# Nanobody Loops on the Helical Face of FliT

## The target surface

The part of FliT covered here is a helical face with two characters. Down its middle runs a greasy strip of phenylalanine and leucine, with an isoleucine at its edge. Around that strip sit acidic side chains, a lysine and a few polar groups able to hydrogen bond. A binder therefore has to bury oily surface while answering charges close by. The target is the flagellar protein FliT from Petrotogaceae; FliT proteins are known as chaperones in the assembly of the bacterial flagellum.

Target, FliT: MSEEKIEFLLSEIGNIENNLDNSLKNSDFEGFSKSLEERYLLLKQLEYYKTDPRVLEVVNSILKKDSARHDLIIDQINKLKVNQLQIQKSKKAMKNGYLKVEEGMRRHNINKSG

The binder is a nanobody, a single antibody domain that reaches its target mainly through three loops, CDR1, CDR2 and CDR3. Residues are numbered sequentially along the chain, not by an antibody scheme.

Starting nanobody: QVQLQESGGGLVQAGGSLRLSCAASERISGSYTMGWFRQGPGKEREFAAAISWSSGSTYYADSVKGRFTISRDNDKNTVYLQMNSLKPDDTAVYYCAALDIRKYPFIDEPEYYAYWGQGTQVTVSS

The predicted pose of the binder on its target:
């Protein structure tokens, strides 16, 4: 597997990280939630390479930023109640992409006899 | 919706160079990765190169690395493939394609690319 492919995917995560910050700056919680889902898909591709130092560095940076983002979102909930549902989706997407995988697996199993 | 049109193919002797262009009919979104694929005689379509529309990051197949250079011009809505040190094995129909990497982050797998050009023939004679 090419190291250049890892660098390509990490660059795309960087772009998404910028979108996450811009969405919070503009109180665009729908955009924030969408960017979290996009980030999850890219991070899942990198999960196979979780011991790579470049991947670890980016994941650690994301964990730091997400902690700060989490605090900011909670503060904004008190100010922007109109977007409560989107904020709940954003928190869920940030903490556990596994729920979306499990939902997909359940729908897949229901649609198949077997 | 997005239409892609390749140009610049032709006949060239081994060791020569060609530059392919791919023009998009609409403004390309920053979430897209643009790619070049090729299909040689009797072979399956294979990945050659990709470029991120927003960042300009590039990724190459091992078989073309060091010889091919992908680039883009955001203002002209165009992707380029500069092909140097061409070999007879590079003979193929070359296709431009577009992938929404944020939905399908599989940059070297043709089945996930949503939009395709009609292709341009490159023939490298020995």
């Amino acid at each position: 597997m090419s190291e250049e492919k890892i660098e390509f995917l990490l660059s795309e995560i960087g772009n998404i990280e910028n979108n996450l910050d811009n969405s919070l700056k503009n109180s665009d919680f729908e955009g924030f939630s969408k960017s979290l889902e996009e980030r999850y898909l890219l991070l899942k591709q990198l999960e196979y390479y979780k011991t790579d130092p470049r991947v670890l560095e980016v994941v650690n940076s994301i964990l730091k930023k997400d902690s700060a983002r989490h605090d900011l979102i909670i503060d904004q909930i008190n100010k922007l109640k109109v977007n409560q549902l989107q904020i709940q989706k954003s928190k869920k997407a940030m903490k556990n992409g596994y729920l979306k995988v499990e939902e997909g697996m359940r729908r897949h199993n229901i649609n198949k006899s077997g | 919706q997005v239409q892609l049109q390749e140009s610049g193919g032709g006949l060239v002797q081994a060791g020569g160079s060609l530059r392919l262009s791919c023009a998009a009919s609409e403004r390309i979104s920053g979430s897209y990765t643009m790619g070049w694929f090729r299909q040689g005689p009797g072979k399956e379509r294979e990945f050659a190169a990709a470029i991120s529309w927003s960042s300009g990051s590039t990724y190459y197949a091992d078989s073309v690395k060091g010889r091919f250079t992908i680039s883009r011009d955001n203002d002209k809505n165009t992707v380029y493939l500069q092909m140097n040190s061409l070999k007879p094995d590079d003979t193929a129909v070359y296709y431009c394609a577009a992938l929404d990497i944020r939905k399908y982050p599989f940059i070297d797998e043709p089945e996930y690319y949503a939009y395709w050009g009609q292709g341009t023939q490159v023939t490298v004679s020995s």

On the target, one helical stretch supplies E4, K5, F8, L9, S11, E12, N15 and I16, and another supplies E37, E38, L41, L42 and Q45. M1 and S2 lie in a loop beside them. Structures and outcomes alike are computed from modelled interfaces; nothing here is measured in an experiment. For the starting nanobody, the model does not settle on a trustworthy placement. Each variant below is compared with the template, the best design so far.

## CDR2 and CDR3

The first variant carries Y59W, in CDR2. With Y59W in place, binding to the target is predicted to be weaker than for the template. The placement is uncertain both with the tyrosine and with the tryptophan, so no contact can be held responsible. Both side chains are large and aromatic, tryptophan being the bulkier. The template keeps Y59.

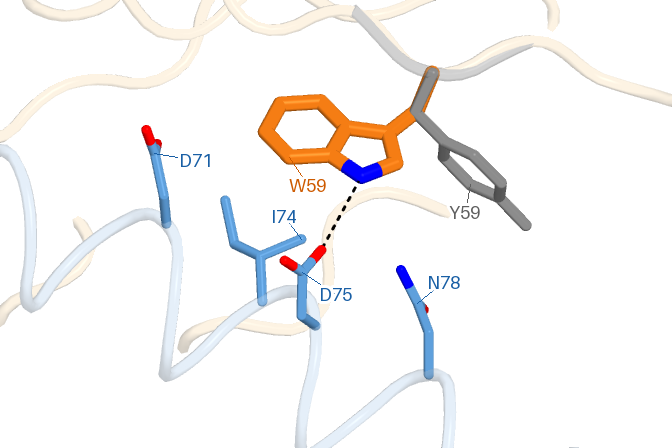
Close-up of Y59W, with the old side chain in gray, the new one in orange and the target's D71, I74, D75 and N78 in blue. Dashes in these pictures mark polar contacts in a single prediction; some don't hold up in repeat predictions, and the text doesn't count them.

The next variant carries D108W, in CDR3. Applied to this binder, D108W is predicted to be detrimental to binding the target. The edit trades a small acid for a large, uncharged aromatic, but again neither version has a dependable placement, and the contacts cannot say why the variant falls behind. D108 stays.

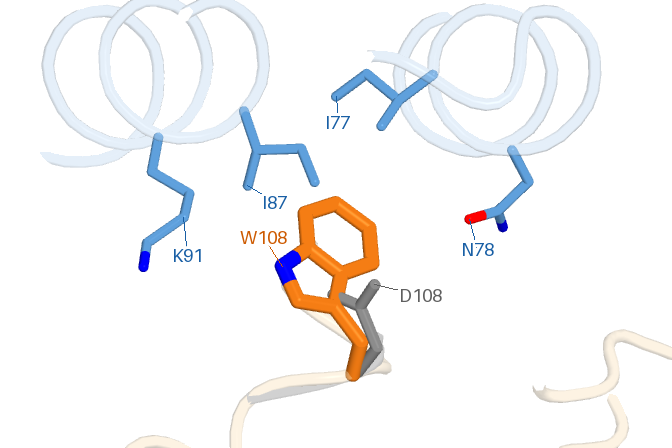
Close-up of D108W, with the target's I77, N78, I87 and K91 drawn.

The next edit is S55G, in CDR2. In our computational screen, S55G is predicted to strengthen binding by a large margin. The model now settles on a placement, in which the binder's G55 lightly touches the target's S11 and N15. Glycine is the smallest and most flexible residue, which may let the loop come close to the helix. S55G is carried forward, and the template now has an interface that can be read.

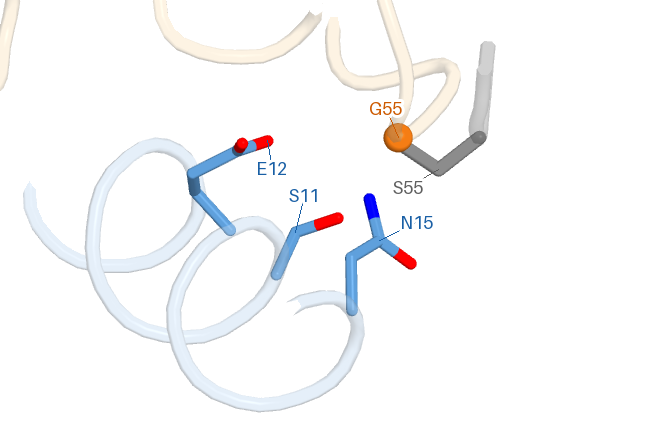
Close-up of S55G, with the target's S11, E12 and N15 drawn.

## Three loops across the helices

This variant combines S31I in CDR1, S57L in CDR2 and R102I in CDR3. It is this trio whose consequences for binding are reported here: predicted binding worsens greatly. In the template, S31 rests against E12 and S57 against F8. R102 packs against E38, L41 and L42, forms a salt bridge with E38, and hydrogen bonds to Q45 through its backbone. With the trio, the dependable placement is gone. A likely contributor is that isoleucine cannot replace the charge R102 offers E38, but the edits arrive together and none can be singled out. The template is unchanged.

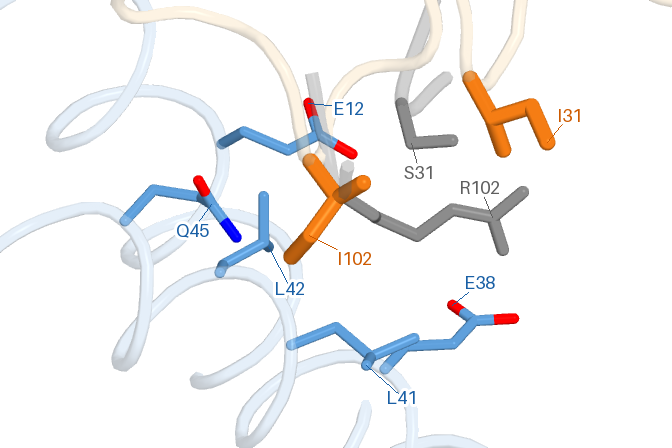
Close-up of S31I and R102I, laid onto the earlier design's pose, with the target's E12, E38, L41, L42 and Q45 drawn.

The next variant carries R102K alone. With R102K in place, binding to the target is predicted to be far weaker than for the template. The arginine's packing on E38, L41 and L42, its salt bridge with E38 and its backbone hydrogen bond to Q45 all lose their confident placement. Lysine keeps the positive charge, so charge alone is apparently not enough in this template; arginine's broader head group may matter too. R102 is retained.

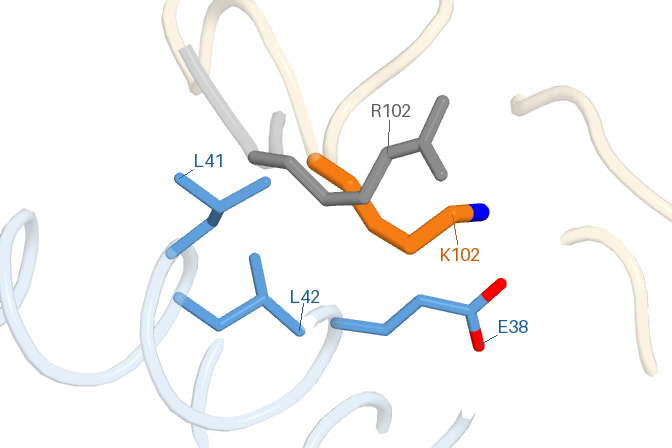
Close-up of R102K, with the target's E38, L41 and L42 drawn.

In CDR1, the edit is G30S. Applied to this binder, G30S is predicted to be strongly detrimental to binding the target. G30 only grazes E12 in the template, and with serine there the model no longer finds a reliable placement. Even a small added side chain may be too much at this spot, though so light a contact hardly accounts for so large a drop. The template keeps its glycine.

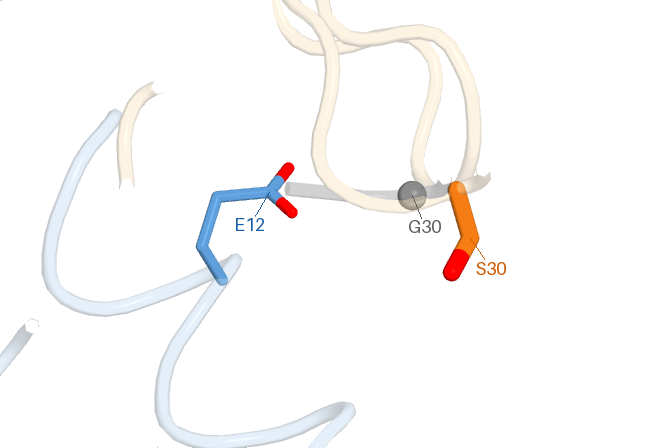
Close-up of G30S, with the target's E12 drawn.

## CDR1 and the ground around F8

The next edit is Y32L, also in CDR1. In our computational screen, Y32L is predicted to weaken binding. Neither the tyrosine nor the leucine holds a steady contact with the target, so any effect is indirect. Elsewhere, A50 loses its packing on F8, I101 its packing on L9, and S54 its hydrogen bond to E12. S57 gains a hydrogen bond to E12, while the binder's D62 comes close to the target's E4, where two negative charges should repel. Y32 perhaps helps hold the loops in shape. It stays.

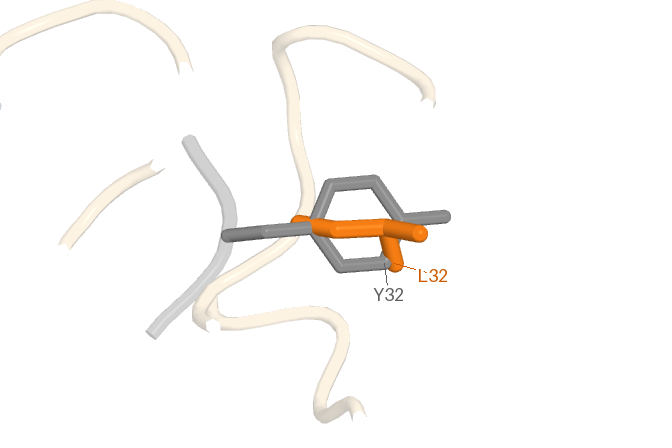
Close-up of Y32L, where no target residue is close enough to be drawn.

In CDR2, the edit is S52N. It is S52N whose consequences for binding are reported here: predicted binding worsens greatly. S52 packs against F8 in the template, and with asparagine the model loses its grip on the placement. Asparagine is larger than serine and still polar, so it is probably a poor fit against a phenylalanine. S52 remains.

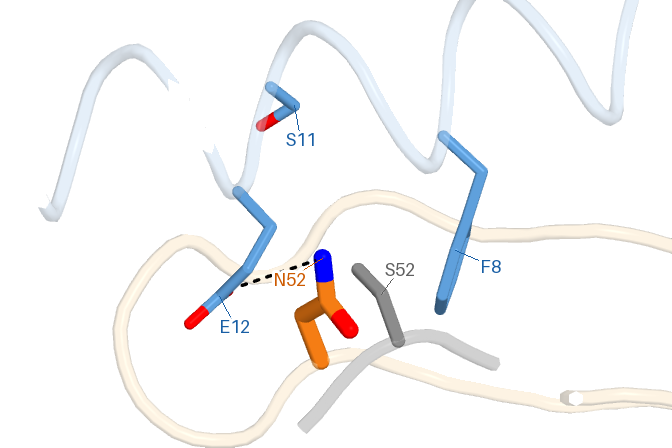
Close-up of S52N, with the target's F8, S11 and E12 drawn.

This variant joins I51V in CDR2 with F106K and D108Y in CDR3. With these edits in place, binding to the target is predicted to be far weaker than for the template. I51 makes only slight contact with F8, F106 packs on the target's Y48, and D108 forms a salt bridge with K5. None of this survives in a dependable form. Tyrosine lacks the negative charge that D108 sets against K5, a plausible part of the loss, but the variant cannot separate the edits. The template does not change.

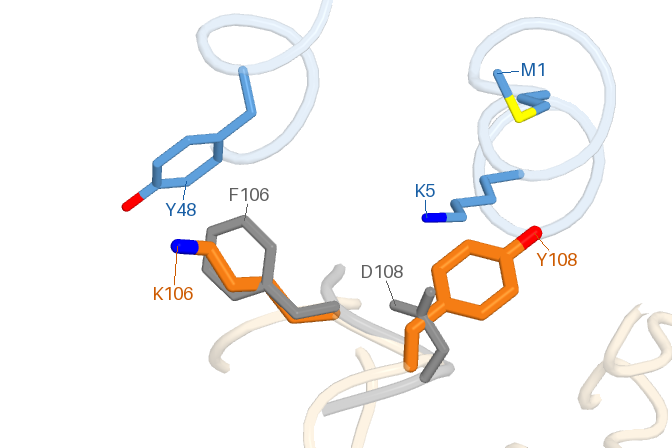
Close-up of F106K and D108Y, laid onto the earlier design's pose, with the target's M1, K5 and Y48 drawn.

## CDR1, CDR3 and the acidic edge

The next variant combines S31R in CDR1 with R102K and P105E in CDR3. Applied to this binder, the combination is predicted to be beneficial for binding the target. The binder shifts on the surface. S31 had rested on E12; R31 packs on E37 and L41 and forms a salt bridge with E37. K102 keeps contact with L41 but gives up the arginine's salt bridge with E38 and its backbone bond to Q45. P105 had packed on L9, Y48 and Y49; E105 rests on M1, and its backbone hydrogen bonds to K5 and Q45.

In CDR2, the backbone of G55 gains hydrogen bonds to E12 and N15, and S57 gains one to S11, while T33, A50 and S52 leave F8. The new charge pairing at E37 may offset the one lost at E38. R102K fared badly alone, so its effect depends on its surroundings, and no single edit earns the credit. All three are carried forward.

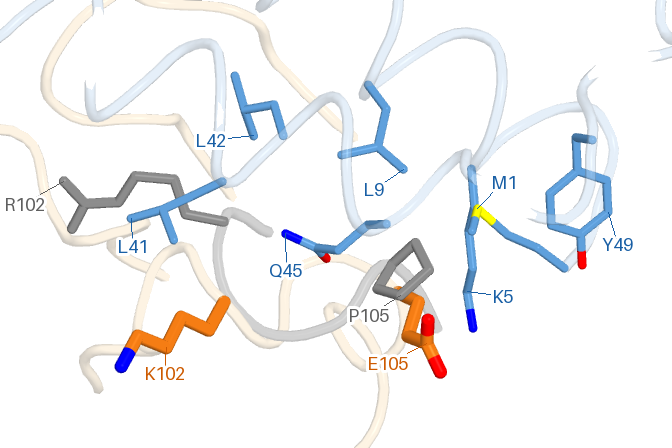
Close-up of R102K and P105E, with the target's M1, K5, L9, L41, L42, Q45 and Y49 drawn.

In CDR2, the edit is S57R. In our computational screen, S57R is predicted to weaken binding severely. In the new template, S57 packs on F8 and E12. Its side chain hydrogen bonds to S11, E12 and N15, and to the backbone of E12, while its own backbone also bonds to E12. With arginine, the confident placement disappears. The positive charge might seem welcome beside E12, so the likelier problem is size. S57 stays.

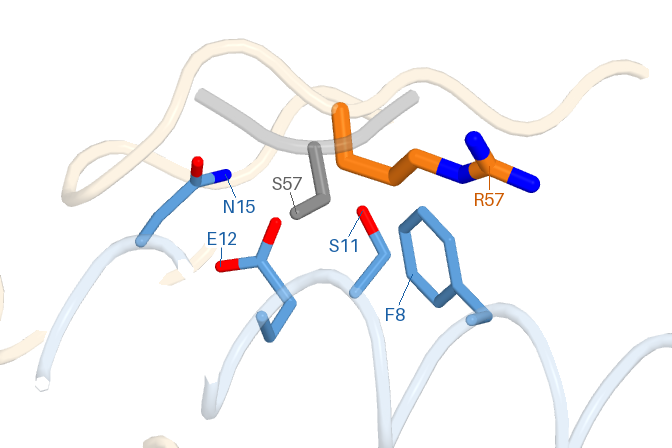
Close-up of S57R, with the target's F8, S11, E12 and N15 drawn.

In CDR1, the edit is R31Y. It is R31Y whose consequences for binding are reported here: predicted binding worsens greatly. Tyrosine still packs on E37 and L41 and hydrogen bonds to E37, but the salt bridge is gone. E105 also loses its backbone hydrogen bond to Q45. Tyrosine carries no positive charge to answer the acid, which probably explains part of the drop. The template keeps R31.

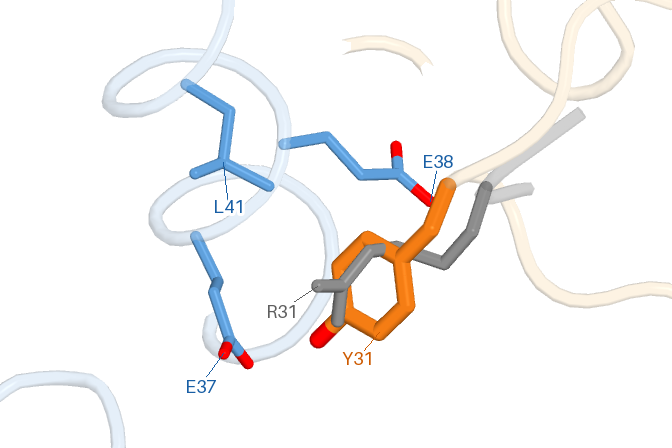
Close-up of R31Y, with the target's E37, E38 and L41 drawn.

## CDR2 against E12, and the tip of CDR3

The next edit is S57D. With S57D in place, binding to the target is predicted to be far weaker than for the template. The serine's packing on F8 and E12 and its hydrogen bonds around S11, E12 and N15 no longer have a reliable placement. Aspartate is not much larger than serine, but it sets a negative charge beside the acidic E12, where repulsion is expected. S57 stays again.

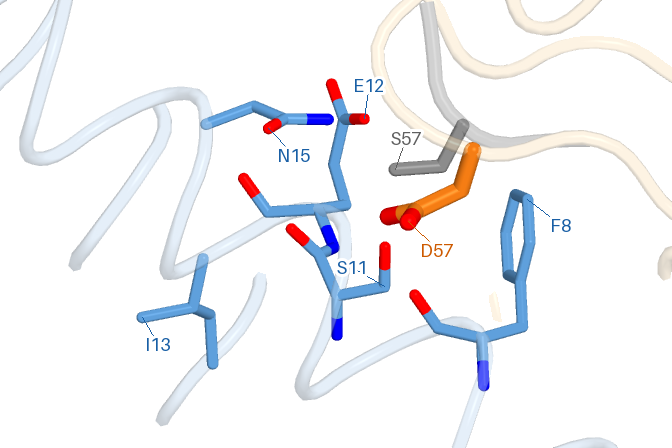
Close-up of S57D, laid onto the earlier design's pose, with the target's F8, S11, E12, I13 and N15 drawn.

In CDR3, the edit is K103N. Applied to this binder, K103N is predicted to be beneficial for binding the target. Lysine and asparagine alike just brush Q45, so the local contact explains nothing. Elsewhere, S52 returns to F8 and Y104 packs on E12, while G55 loses its backbone bond to E12, S57 its bond to the backbone of E12, and I101 its packing on L41. These exchanges do not clearly account for the gain. K103N is carried forward.

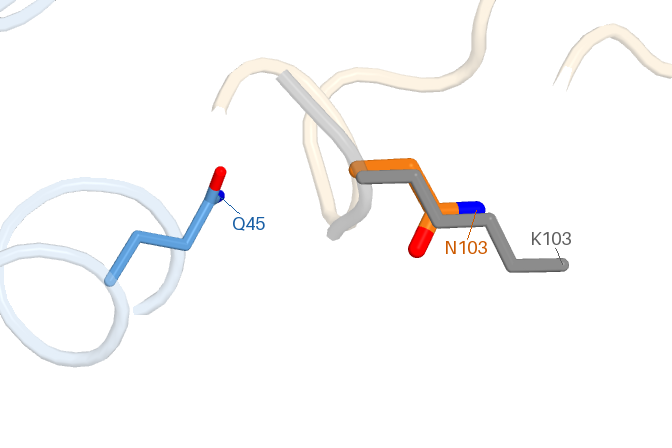
Close-up of K103N, with the target's Q45 drawn.

Back in CDR2, the edit is S57E. In our computational screen, S57E is predicted to weaken binding severely. In the current template, S57 packs on F8 and E12 and hydrogen bonds to S11 and E12; with glutamate, the placement is no longer trustworthy. Glutamate is both longer than serine and negatively charged, an unpromising pairing with E12. The serine is kept.

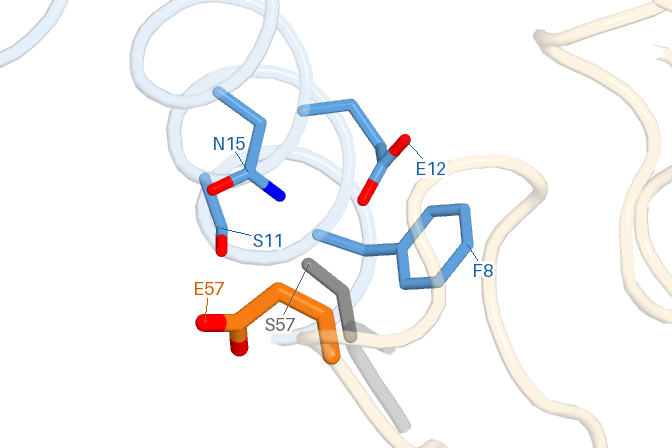
Close-up of S57E, laid onto the earlier design's pose, with the target's F8, S11, E12 and N15 drawn.

## The CDR2 tyrosine and the CDR3 ridge

Y59W is tried again, now on the current template. It is Y59W whose consequences for binding are reported here: predicted binding worsens greatly. This time the tyrosine's role is visible: Y59 packs on E4, K5 and F8. With tryptophan, the dependable placement is lost. Both residues are aromatic, so the extra bulk is the likelier difficulty. Y59 stays.

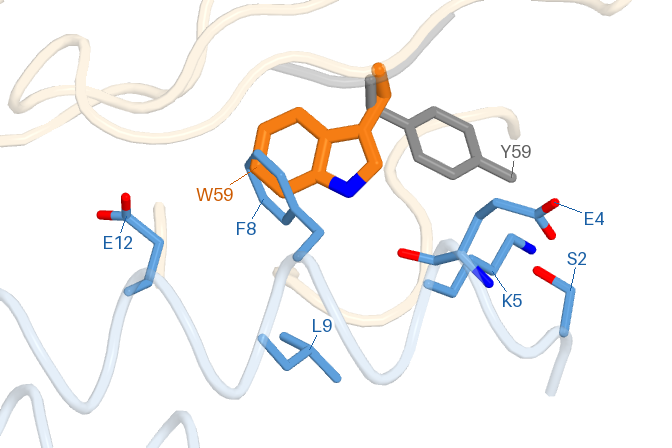
Close-up of Y59W, laid onto the earlier design's pose, with the target's S2, E4, K5, F8, L9 and E12 drawn.

In CDR3, the edit is I107V. With I107V in place, binding to the target is predicted to be about the same as for the template. Valine packs on K5 and F8 just as isoleucine does, which suits two similar oily side chains. Elsewhere, G55 and S57 regain their bonds to E12 and I101 its packing on L41, while S52 leaves F8 and Y104 leaves E12. The edit is not carried forward.

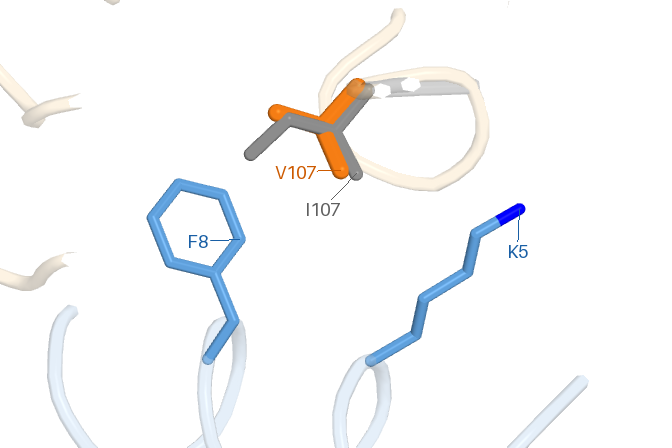
Close-up of I107V, with the target's K5 and F8 drawn.

The next edit is K102F, also in CDR3. Applied to this binder, K102F is predicted to be strongly detrimental to binding the target. K102 hydrogen bonds to Q45 through its backbone. Phenylalanine packs on L41 instead, and that backbone bond is missing. Greasy contact with one leucine apparently does not make up for it. K102 stays.

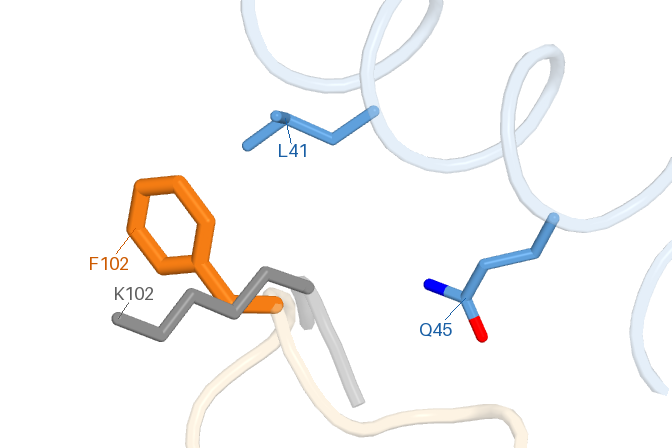
Close-up of K102F, with the target's L41 and Q45 drawn.

This variant combines T58I in CDR2 with K102H and Y104R in CDR3. In our computational screen, the combination is predicted to weaken binding severely. T58 only grazes F8, and K102 bonds to Q45 through its backbone. Y104 packs on F8, L9, E12 and L42, with a backbone bond of its own to Q45. The confident placement vanishes. Replacing an aromatic ring with a charged chain on this oily ground is a likely contributor, though the edits are not separated. The template stands.

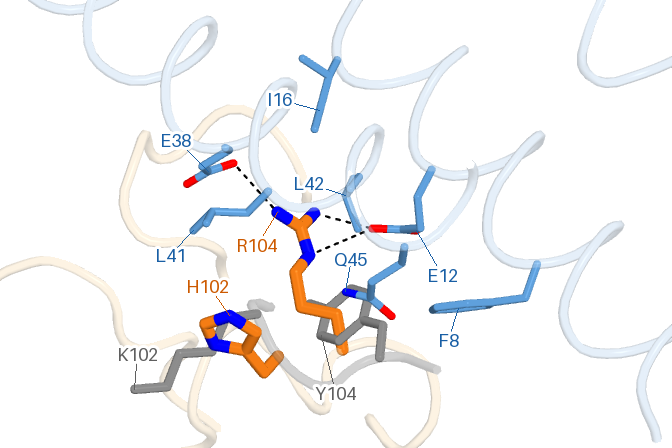
Close-up of K102H and Y104R, with the target's F8, E12, I16, E38, L41, L42 and Q45 drawn.

## The assembled interface

The best design is the template that gained K103N. It also carries S55G, S31R, R102K and P105E, and is predicted to bind far better than the starting nanobody, through a confidently modelled interface.

Final nanobody: QVQLQESGGGLVQAGGSLRLSCAASERISGRYTMGWFRQGPGKEREFAAAISWSGGSTYYADSVKGRFTISRDNDKNTVYLQMNSLKPDDTAVYYCAALDIKNYEFIDEPEYYAYWGQGTQVTVSS

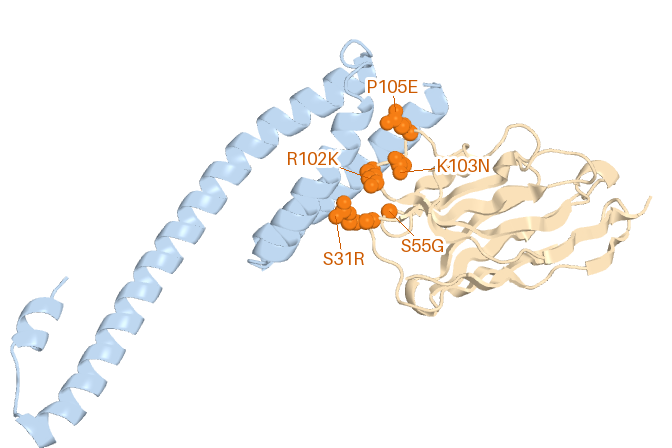
The whole final complex, with the target in pale blue, the binder in pale orange and the side chains that differ from the start as orange spheres.

## What this target wants from a binder

The predictions favor an oily and aromatic center. On the binder, Y59, Y104 and I107 cover F8, with Y104 reaching L9 and L42, and I101 packing on L42. Tyrosine is preferred to tryptophan at 59, while 107 accepts isoleucine or valine. Arginine at 104 appears only in a failed combination, so the warning against it is tentative.

Around that center, charges should be matched. R31 pairs with E37, and losing its charge to tyrosine is costly. D108 pairs with K5, and the framework residue K65 with E4. Replacing D108 never helps, though one test lacks a reliable placement and the other mixes edits.

Facing S11, E12 and N15, CDR2 should stay small. Glycine at 55 is strongly favored over serine. Serine at 57 is the firmest lesson: arginine, aspartate and glutamate each fail there alone, and leucine fails in company. Serine at 52 and glycine at 30 also look best left small.

The tip of CDR3 depends on context. Its backbone, at positions 101, 102, 104 and 105, hydrogen bonds to Q45, so edits here can matter through the loop's shape as much as through the side chain. Lysine at 102 fails beside S31 and P105 but is accepted beside R31 and E105; phenylalanine there is disfavored. Asparagine at 103 is favored for reasons the contacts leave open. What to avoid, then, is bulk or negative charge against E12, the loss of a charge partner, and any reading of position 102 apart from its neighbors.